Side-chain changes in a nanobody against a GGDEF domain-containing protein

The target is a GGDEF domain-containing protein from Erysipelotrichaceae.

Target sequence: MYDTIKSEHIHPTFVALGDIDDFKYINDHYGHMCGDYVLVSIATIIKDILFQSVGIVRWGGEEIVLLFEDEDVMMPKAMLEQIRQKIEAFDFNFDDQHIQVTMTFGLSAVLDDVDDAIQNADEHMYQGKRSGKNQIIS

Starting nanobody, the binder (numbered sequentially along the chain): QVQLVESGGGLVRPGGSLRLSCAASGSISSFDVMGWYRQAPGKQRELVARIGLFGSTDYADSVKGRFTISRDNAKNAVYLQMNSLKPEDTAVYYCNAKNYDGGLHEYWGQGTQVTVSS

In silico complex, binder last:
């Protein structure tokens, strides 16, 4: 993933990492087929809202990596906030079970090295998880 | 109920221009994705252009550089400026919109005929 970013001459200005809150609980309580449904639904929501506004890079599982080329942090923040709100409000309905799902995001500027920015975004995401989930830390 | 209403279709000669408009009626605050599809007789419906909430766009290769999509979020409207029209652009053009407020809601217009003929 990181090597692909460098070799394809992608020059992001911001990176975000997002992670589905309490995804283990969803799988354990509702089953893995429900977990897969949640993953696909979230990926669809994010893709339709962002389109080609970002280079969407997904590592698999419940984590997603987003690459931005915006000059100002305000646009990535606005995009992430829309995604967060839409996911929180979405009625995930699997076998007549209605599930509320949220995500936590970490956002970091890319200063010198995209790998450093990914590490910073991951640390921000972890801070968000520990301070209440369902938020964006930048 | 939300209804999408297209306008602006018609008959035009090759090289001409048309502007399609699509507006929502009913009680809805916004759409996340809006766009245009077209279907010529005997062909499958195909994407023409889409525009996201943040203004990024996606165009079919056959219309790049000739068509421009735009949206007005305050009016819940989407527009397609079609320039340098060709006979192969002849089709019924359908407005499409998606909304992720509480669930996936997808809407289609009735379609408007665009005919490019000598």
């Amino acid at each position: 993933m990181y090597d692909t970013i460098k070799s394809e001459h992608i020059h992001p200005t911001f990176v975000a990492l997002g992670d589905i809150d309490d995804f283990k609980y969803i799988n354990d309580h509702y089953g893995h087929m429900c977990g897969d449904y949640v993953l696909v639904s979230i990926a669809t929501i994010i893709k339709d809202i962002l389109f080609q506004s970002v280079g969407i890079v997904r590592w698999g599982g419940e984590e997603i990596v987003l690459l931005f080329e915006d000059e100002d942090v305000m646009m990535p923040k606005a995009m992430l906030e829309q995604i967060r709100q839409k996911i929180e409000a979405f009625d995930f309905n699997f076998d007549d079970q209605h599930i509320q799902v949220t995500m936590t995001f970490g956002l970091s500027a890319v200063l010198d090295d995209v790998d450093d920015a990914i590490q910073n975004a991951d640390e921000h995401m972890y801070q968000g998880k520990r301070s209440g989930k369902n938020q964006i830390i930048s | 109920q939300v209804q999408l209403v297209e306008s602006g279709g018609g008959l035009v000669r090759p090289g001409g221009s048309l502007r399609l408009s699509c507006a929502a009626s009913g009680s809805i605050s916004s759409f996340d994705v809006m766009g245009w599809y077209r279907q010529a007789p005997g062909k499958q419906r195909e994407l023409v252009a889409r525009i996201g909430l943040f203004g990024s766009t996606d165009y079919a290769d056959s219309v790049k550089g000739r068509f421009t999509i735009s949206r007005d979020n305050a009016k819940n409207a989407v527009y397609l400026q079609m320039n340098s029209l060709k006979p192969e652009d002849t089709a019924v053009y359908y407005c499409n919109a998606k909304n992720y407020d509480g669930g996936l809601h997808e809407y289609w217009g009735q379609g408007t005929q665009v005919t490019v003929s000598s």

The structures and effects described here are computed predictions, and none has been verified by measurement.

Trial 1. G102I replaces the binder's Gly102, in CDR3, whose backbone hydrogen-bonds to the backbone of target Asp91. Once this variant is adopted, the binder is predicted to hold the target far more loosely. No reliable binding arrangement emerges. A bulky, β-branched side chain may be hard to accommodate where two backbones approach so closely. The starting design remains the running best.

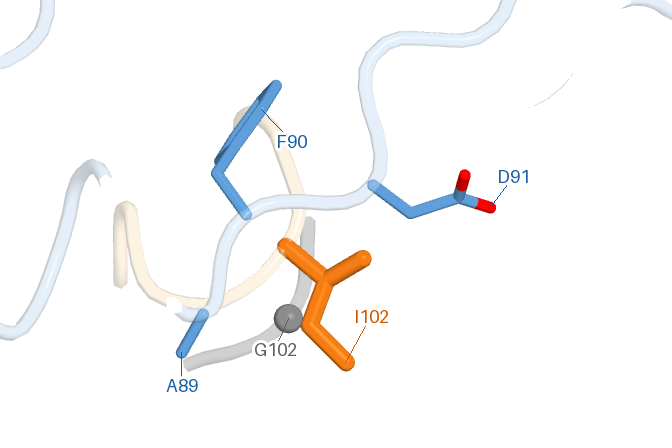
G102I laid onto the earlier design's pose near target Phe90 and Asp91, with the old side chain gray, the new one orange and target residues blue. In every panel, a dashed line is a polar contact in that particular model; some don't hold up in repeat predictions, and the text doesn't count them.

Trial 2. V33H alters the binder's Val33, in CDR1, which rests against target Asp48 and Phe51. With this change, affinity for the target will probably decrease. The model cannot place the variant with confidence, so its contacts are unknown. A larger, polar imidazole may fit poorly in the space that the compact valine occupies. Val33 is kept.

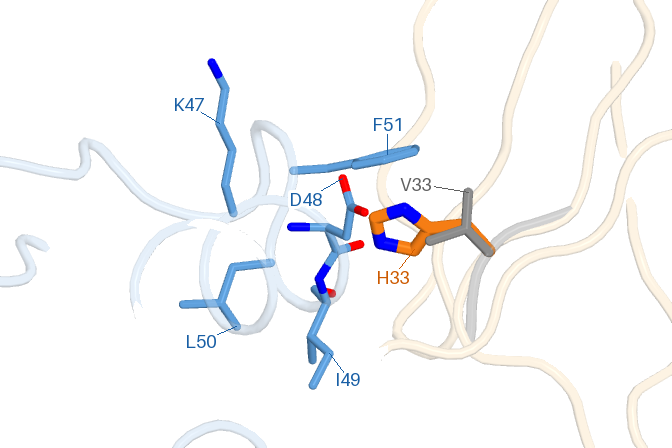
V33H laid onto the earlier design's pose near target Asp48 and Phe51.

Trial 3. S56L replaces the binder's Ser56, in CDR2, which touches target Ser53 and hydrogen-bonds both to it and to the backbone of Leu50. The sequence containing S56L is predicted to bind more tightly. Leucine gives up those bonds and lies against target Leu50, Phe51 and Val54, suggesting that nonpolar contact is worth more here. Other shifts may contribute: binder Asp32 gains a hydrogen bond to target Gln82, binder Thr57 bonds through its backbone to Ser53, and binder Tyr100 reaches Lys86. Binder Phe54, however, loses touch with target Ile49 and Met79. S56L enters the running best.

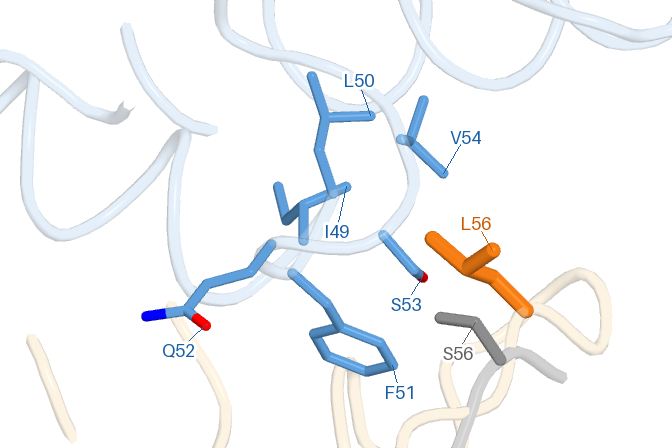
S56L with target Leu50, Phe51, Ser53 and Val54.

Trial 4. Y100R replaces the binder's Tyr100, in CDR3, which contacts target Ile45, Asp48, Lys86 and Phe90 and hydrogen-bonds to Asp48. If Y100R is engineered into this binder, the target is expected to find it a much looser partner. No dependable model of the complex results. Arginine could in principle pair with Asp48, but its long, positive side chain may be unwelcome beside target Lys86 and binder Lys98, which already pairs with that aspartate. Tyr100 stays.

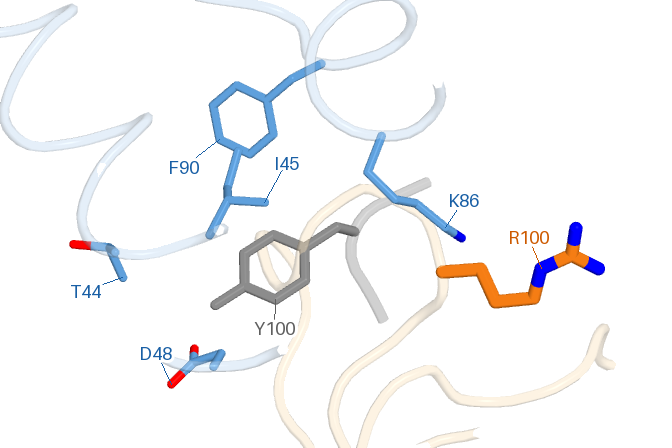
Y100R laid onto the earlier design's pose near target Ile45, Asp48, Lys86 and Phe90.

Trial 5. G102R again replaces binder Gly102, the backbone partner of target Asp91. Once this variant is adopted, the binder is modelled as binding more loosely. Arginine only grazes Asp91, forming no salt bridge, and the backbone bond disappears, as does the one from binder Thr57 to target Ser53. Binder Arg50 gains a salt bridge with target Asp48, and binder Phe54 regains Met79, apparently without compensating. As with isoleucine, bulk may disturb the close approach of the backbones. The change is dropped.

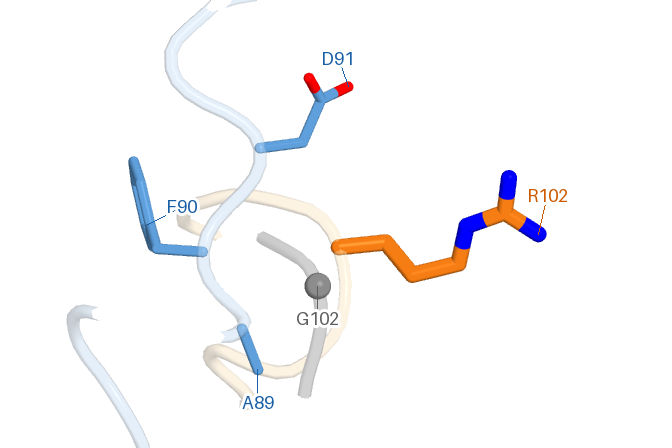
G102R with target Ala89, Phe90 and Asp91.

Trial 6. G52N adds a side chain at the binder's Gly52, in CDR2, which makes only marginal contact with target Phe51. In that event, affinity will probably increase. Asparagine lies against Phe51 and hydrogen-bonds to the backbone of target Ile49, so it likely fills unused space while supplying a polar anchor. Binder Arg50 also forms a salt bridge with target Asp48, binder Phe54 recovers Met79, and binder Tyr100 reaches Ile49, although binder Leu56 moves off Leu50 and Phe51. The running best now carries S56L and G52N.

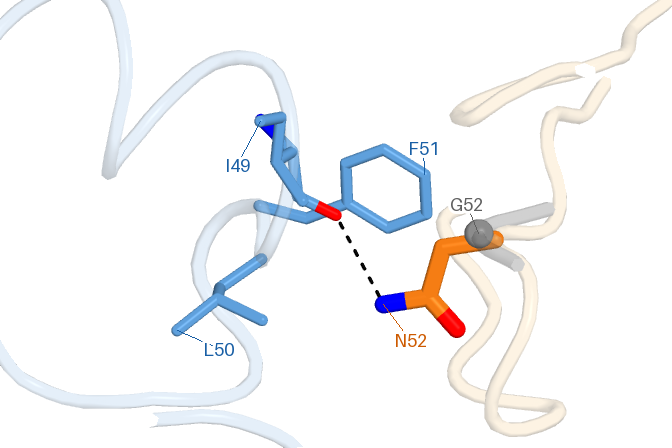
G52N with target Ile49, Leu50 and Phe51.

Trial 7. Y100N shortens binder Tyr100, which now contacts target Ile45, Asp48, Ile49, Lys86 and Phe90, hydrogen-bonds to Asp48 and makes a backbone hydrogen bond with Lys86. The sequence containing Y100N is predicted to bind about as tightly as the running best. Asparagine retains only the bond to Asp48. Elsewhere, binder Val33 touches target Asp48, binder Asn52 bonds to that residue's backbone, and binder Phe54 meets Ile49. Binder Asp32, Arg50 and Asn99 lose their links to target Gln82, Asp48 and Lys86, respectively. The retained bond, helped by this rearrangement, may make the ring dispensable. Tyr100 is kept.

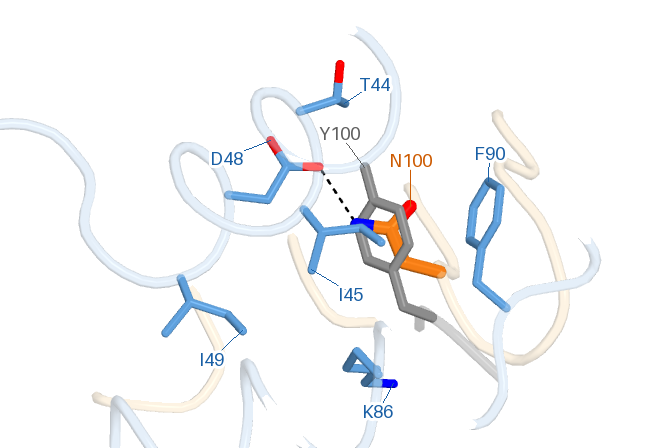
Y100N with target Ile45, Asp48, Ile49, Lys86 and Phe90.

Trial 8. G103V replaces the binder's Gly103, in CDR3, which just brushes target Phe90. If G103V is engineered into this binder, the target is expected to find it a tighter partner. Valine is likewise scarcely in contact with Phe90, and binder Tyr100 no longer rests on target Lys86, so the contacts do not explain the gain. Valine might limit the loop's flexibility, but that is conjecture. G103V joins S56L and G52N in the running best.

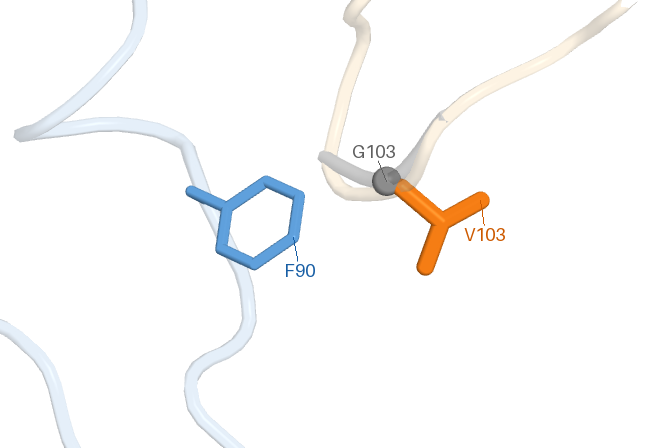
G103V with target Phe90.

Trial 9. L56Y replaces binder Leu56, which by now sits against target Ser53 and Met79. Once this variant is adopted, the binder is predicted to hold the target much as before. Tyrosine keeps both contacts, adds target Met75 and hydrogen-bonds to Asp70. Leucine may already provide the useful nonpolar cover, and a new surface hydrogen bond often gains little because it replaces bonds to water. Leu56 remains.

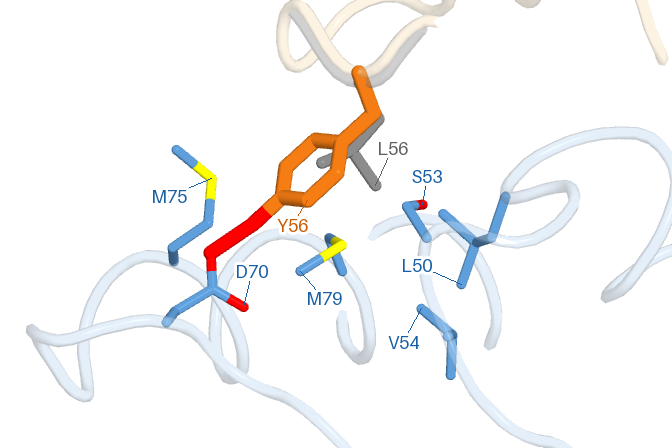
L56Y with target Ser53, Asp70, Met75 and Met79.

Trial 10. Y100L replaces binder Tyr100, currently against target Ile45, Asp48, Ile49 and Phe90, with a hydrogen bond to Asp48 and a backbone bond to Lys86. With this change, affinity will probably fall sharply. Leucine touches Ile45, Lys86 and Phe90 and keeps the backbone bond, but loses Asp48 and Ile49. Binder Arg50 also loses its salt bridge to Asp48. Asparagine sheds that same bridge and more packing without a net penalty, so the missing hydrogen bond from position 100 to Asp48 is the likelier cause. The running best is unchanged.

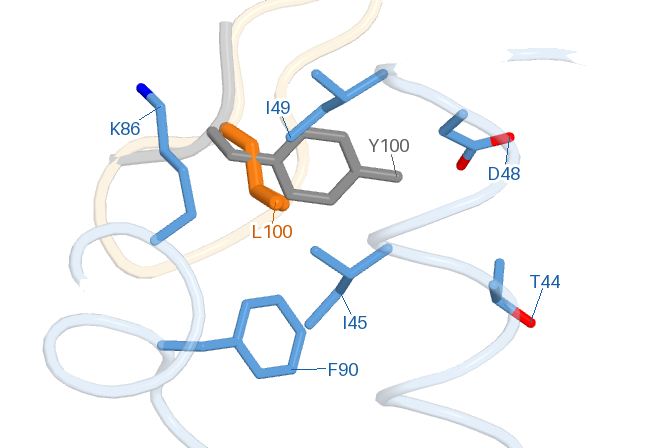
Y100L with target Ile45, Asp48, Ile49, Lys86 and Phe90.

Trial 11. L53Y enlarges the binder's Leu53, in CDR2, which at this stage hardly reaches target Gln82. The sequence containing L53Y is computed to bind with roughly unchanged tightness. Tyrosine makes the same glancing contact, suggesting that this position lies at the rim of the interface, where a ring finds nothing more to engage. Leu53 is retained.

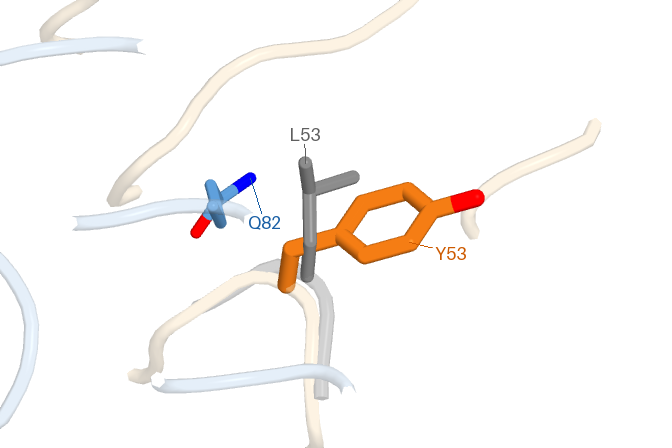
L53Y with target Gln82.

Trial 12. G102S replaces binder Gly102, still bonded backbone to backbone with target Asp91. If G102S is engineered into this binder, the target is expected to find it an essentially unchanged partner. Serine preserves the bond and adds no other contact. Taken with isoleucine and arginine, this suggests that the position needs a small residue, though not necessarily glycine. Gly102 stays in the running best.

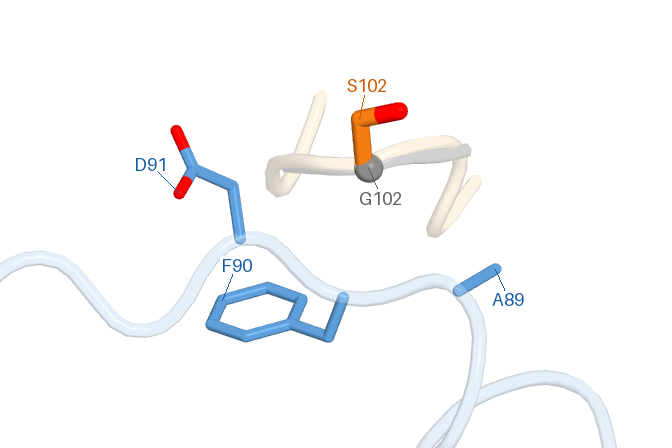
G102S with target Ala89, Phe90 and Asp91.

Trial 13. F54W replaces the binder's Phe54, in CDR2, which lies on a helical patch formed by target Met75, Ala78, Met79 and Gln82. Once this variant is adopted, the binder is predicted to bind about as before. Tryptophan touches the same residues. The patch seems to have room for a larger aromatic ring but to offer it nothing further. Phe54 is kept.

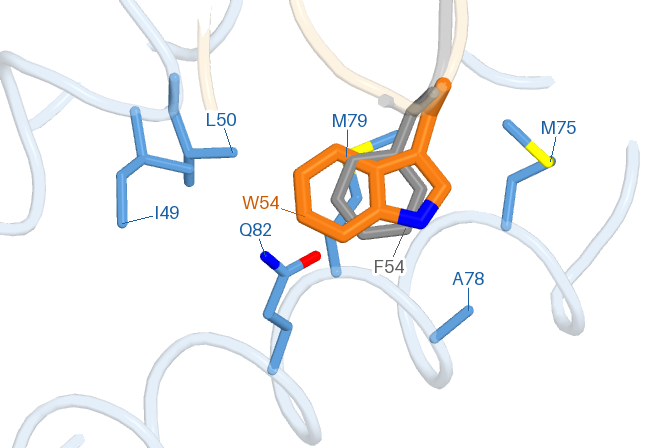
F54W with target Met75, Ala78, Met79 and Gln82.

Trial 14. F54L puts an aliphatic side chain in place of binder Phe54, on the same patch of target Met75, Ala78, Met79 and Gln82. In that event, affinity will probably decrease. Leucine keeps the methionines and alanine but misses Gln82, and binder Asp32 loses its hydrogen bond to that glutamine too. Both aromatic residues span the whole patch, so a broad ring appears to matter beyond hydrophobicity alone. The change is not carried forward.

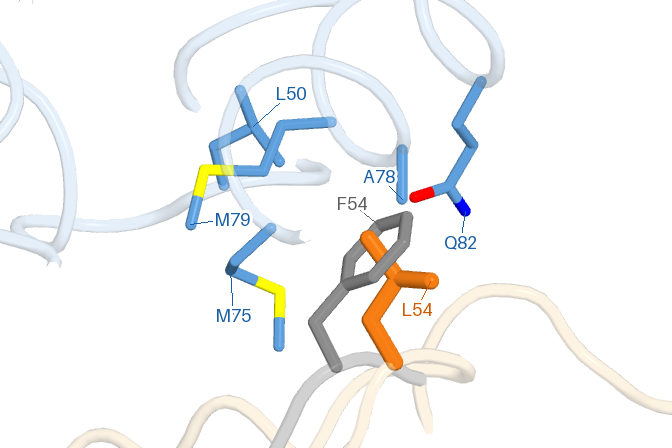
F54L with target Met75, Ala78, Met79 and Gln82.

Trial 15. D32W replaces the binder's Asp32, in CDR1, which touches target Ile49 and Lys86, hydrogen-bonds to Gln82 and forms a salt bridge with Lys86. The sequence containing D32W is predicted to bind far more loosely. Its placement on the target is too uncertain to yield contacts. Tryptophan removes the charge that complements Lys86 and adds considerable bulk, and either could be responsible. Asp32 is retained.

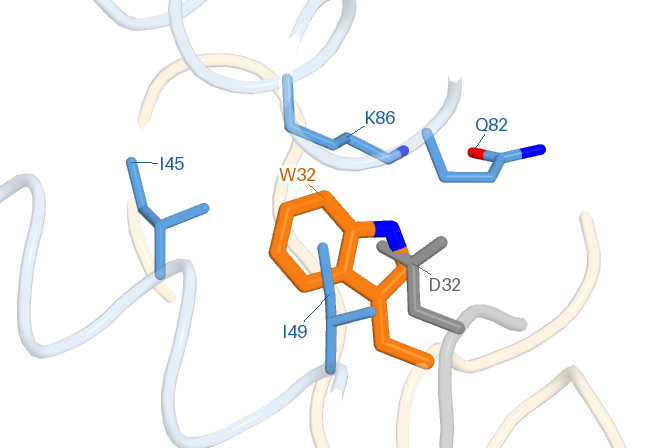
D32W with target Ile45, Ile49, Gln82 and Lys86.

The best design overall combines G52N, S56L and G103V. It is predicted to bind far more tightly than the starting nanobody, and its interface is modelled with confidence.

Final sequence: QVQLVESGGGLVRPGGSLRLSCAASGSISSFDVMGWYRQAPGKQRELVARINLFGLTDYADSVKGRFTISRDNAKNAVYLQMNSLKPEDTAVYYCNAKNYDGVLHEYWGQGTQVTVSS

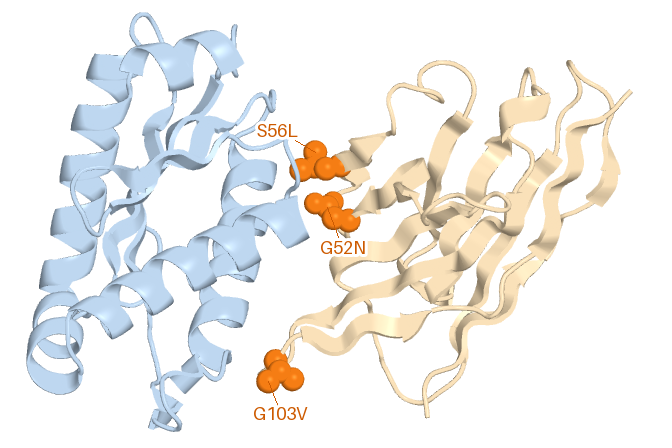
The whole final complex, with the target pale blue, the binder pale orange and the side chains that differ from the start as orange spheres.

Against this target, the predictions favor a binder that satisfies Asp48 and Lys86 while covering the nonpolar surface nearby. Target Asp48 takes salt bridges from binder Arg50 and Lys98 and a hydrogen bond from position 100, where a neutral donor, tyrosine or asparagine, serves. Target Lys86 pairs with the small, acidic binder Asp32 and bonds to binder Asn99. The target's helical patch from Met75 to Gln82 favors an aromatic ring at binder position 54, with leucine or tyrosine at 56. Beside target Phe51, the predictions favor a compact valine at binder position 33 and an asparagine at 52 that bonds to the backbone of target Ile49. Binder position 102 should stay small to preserve its backbone pairing with target Asp91, and valine is preferred to glycine at 103 for reasons that remain unclear.

The predictions argue against bulk at binder position 102, arginine or leucine at 100, tryptophan at 32, histidine at 33 and leucine at 54. Larger rings at 53, 54 and 56 are tolerated but bring no expected gain in affinity.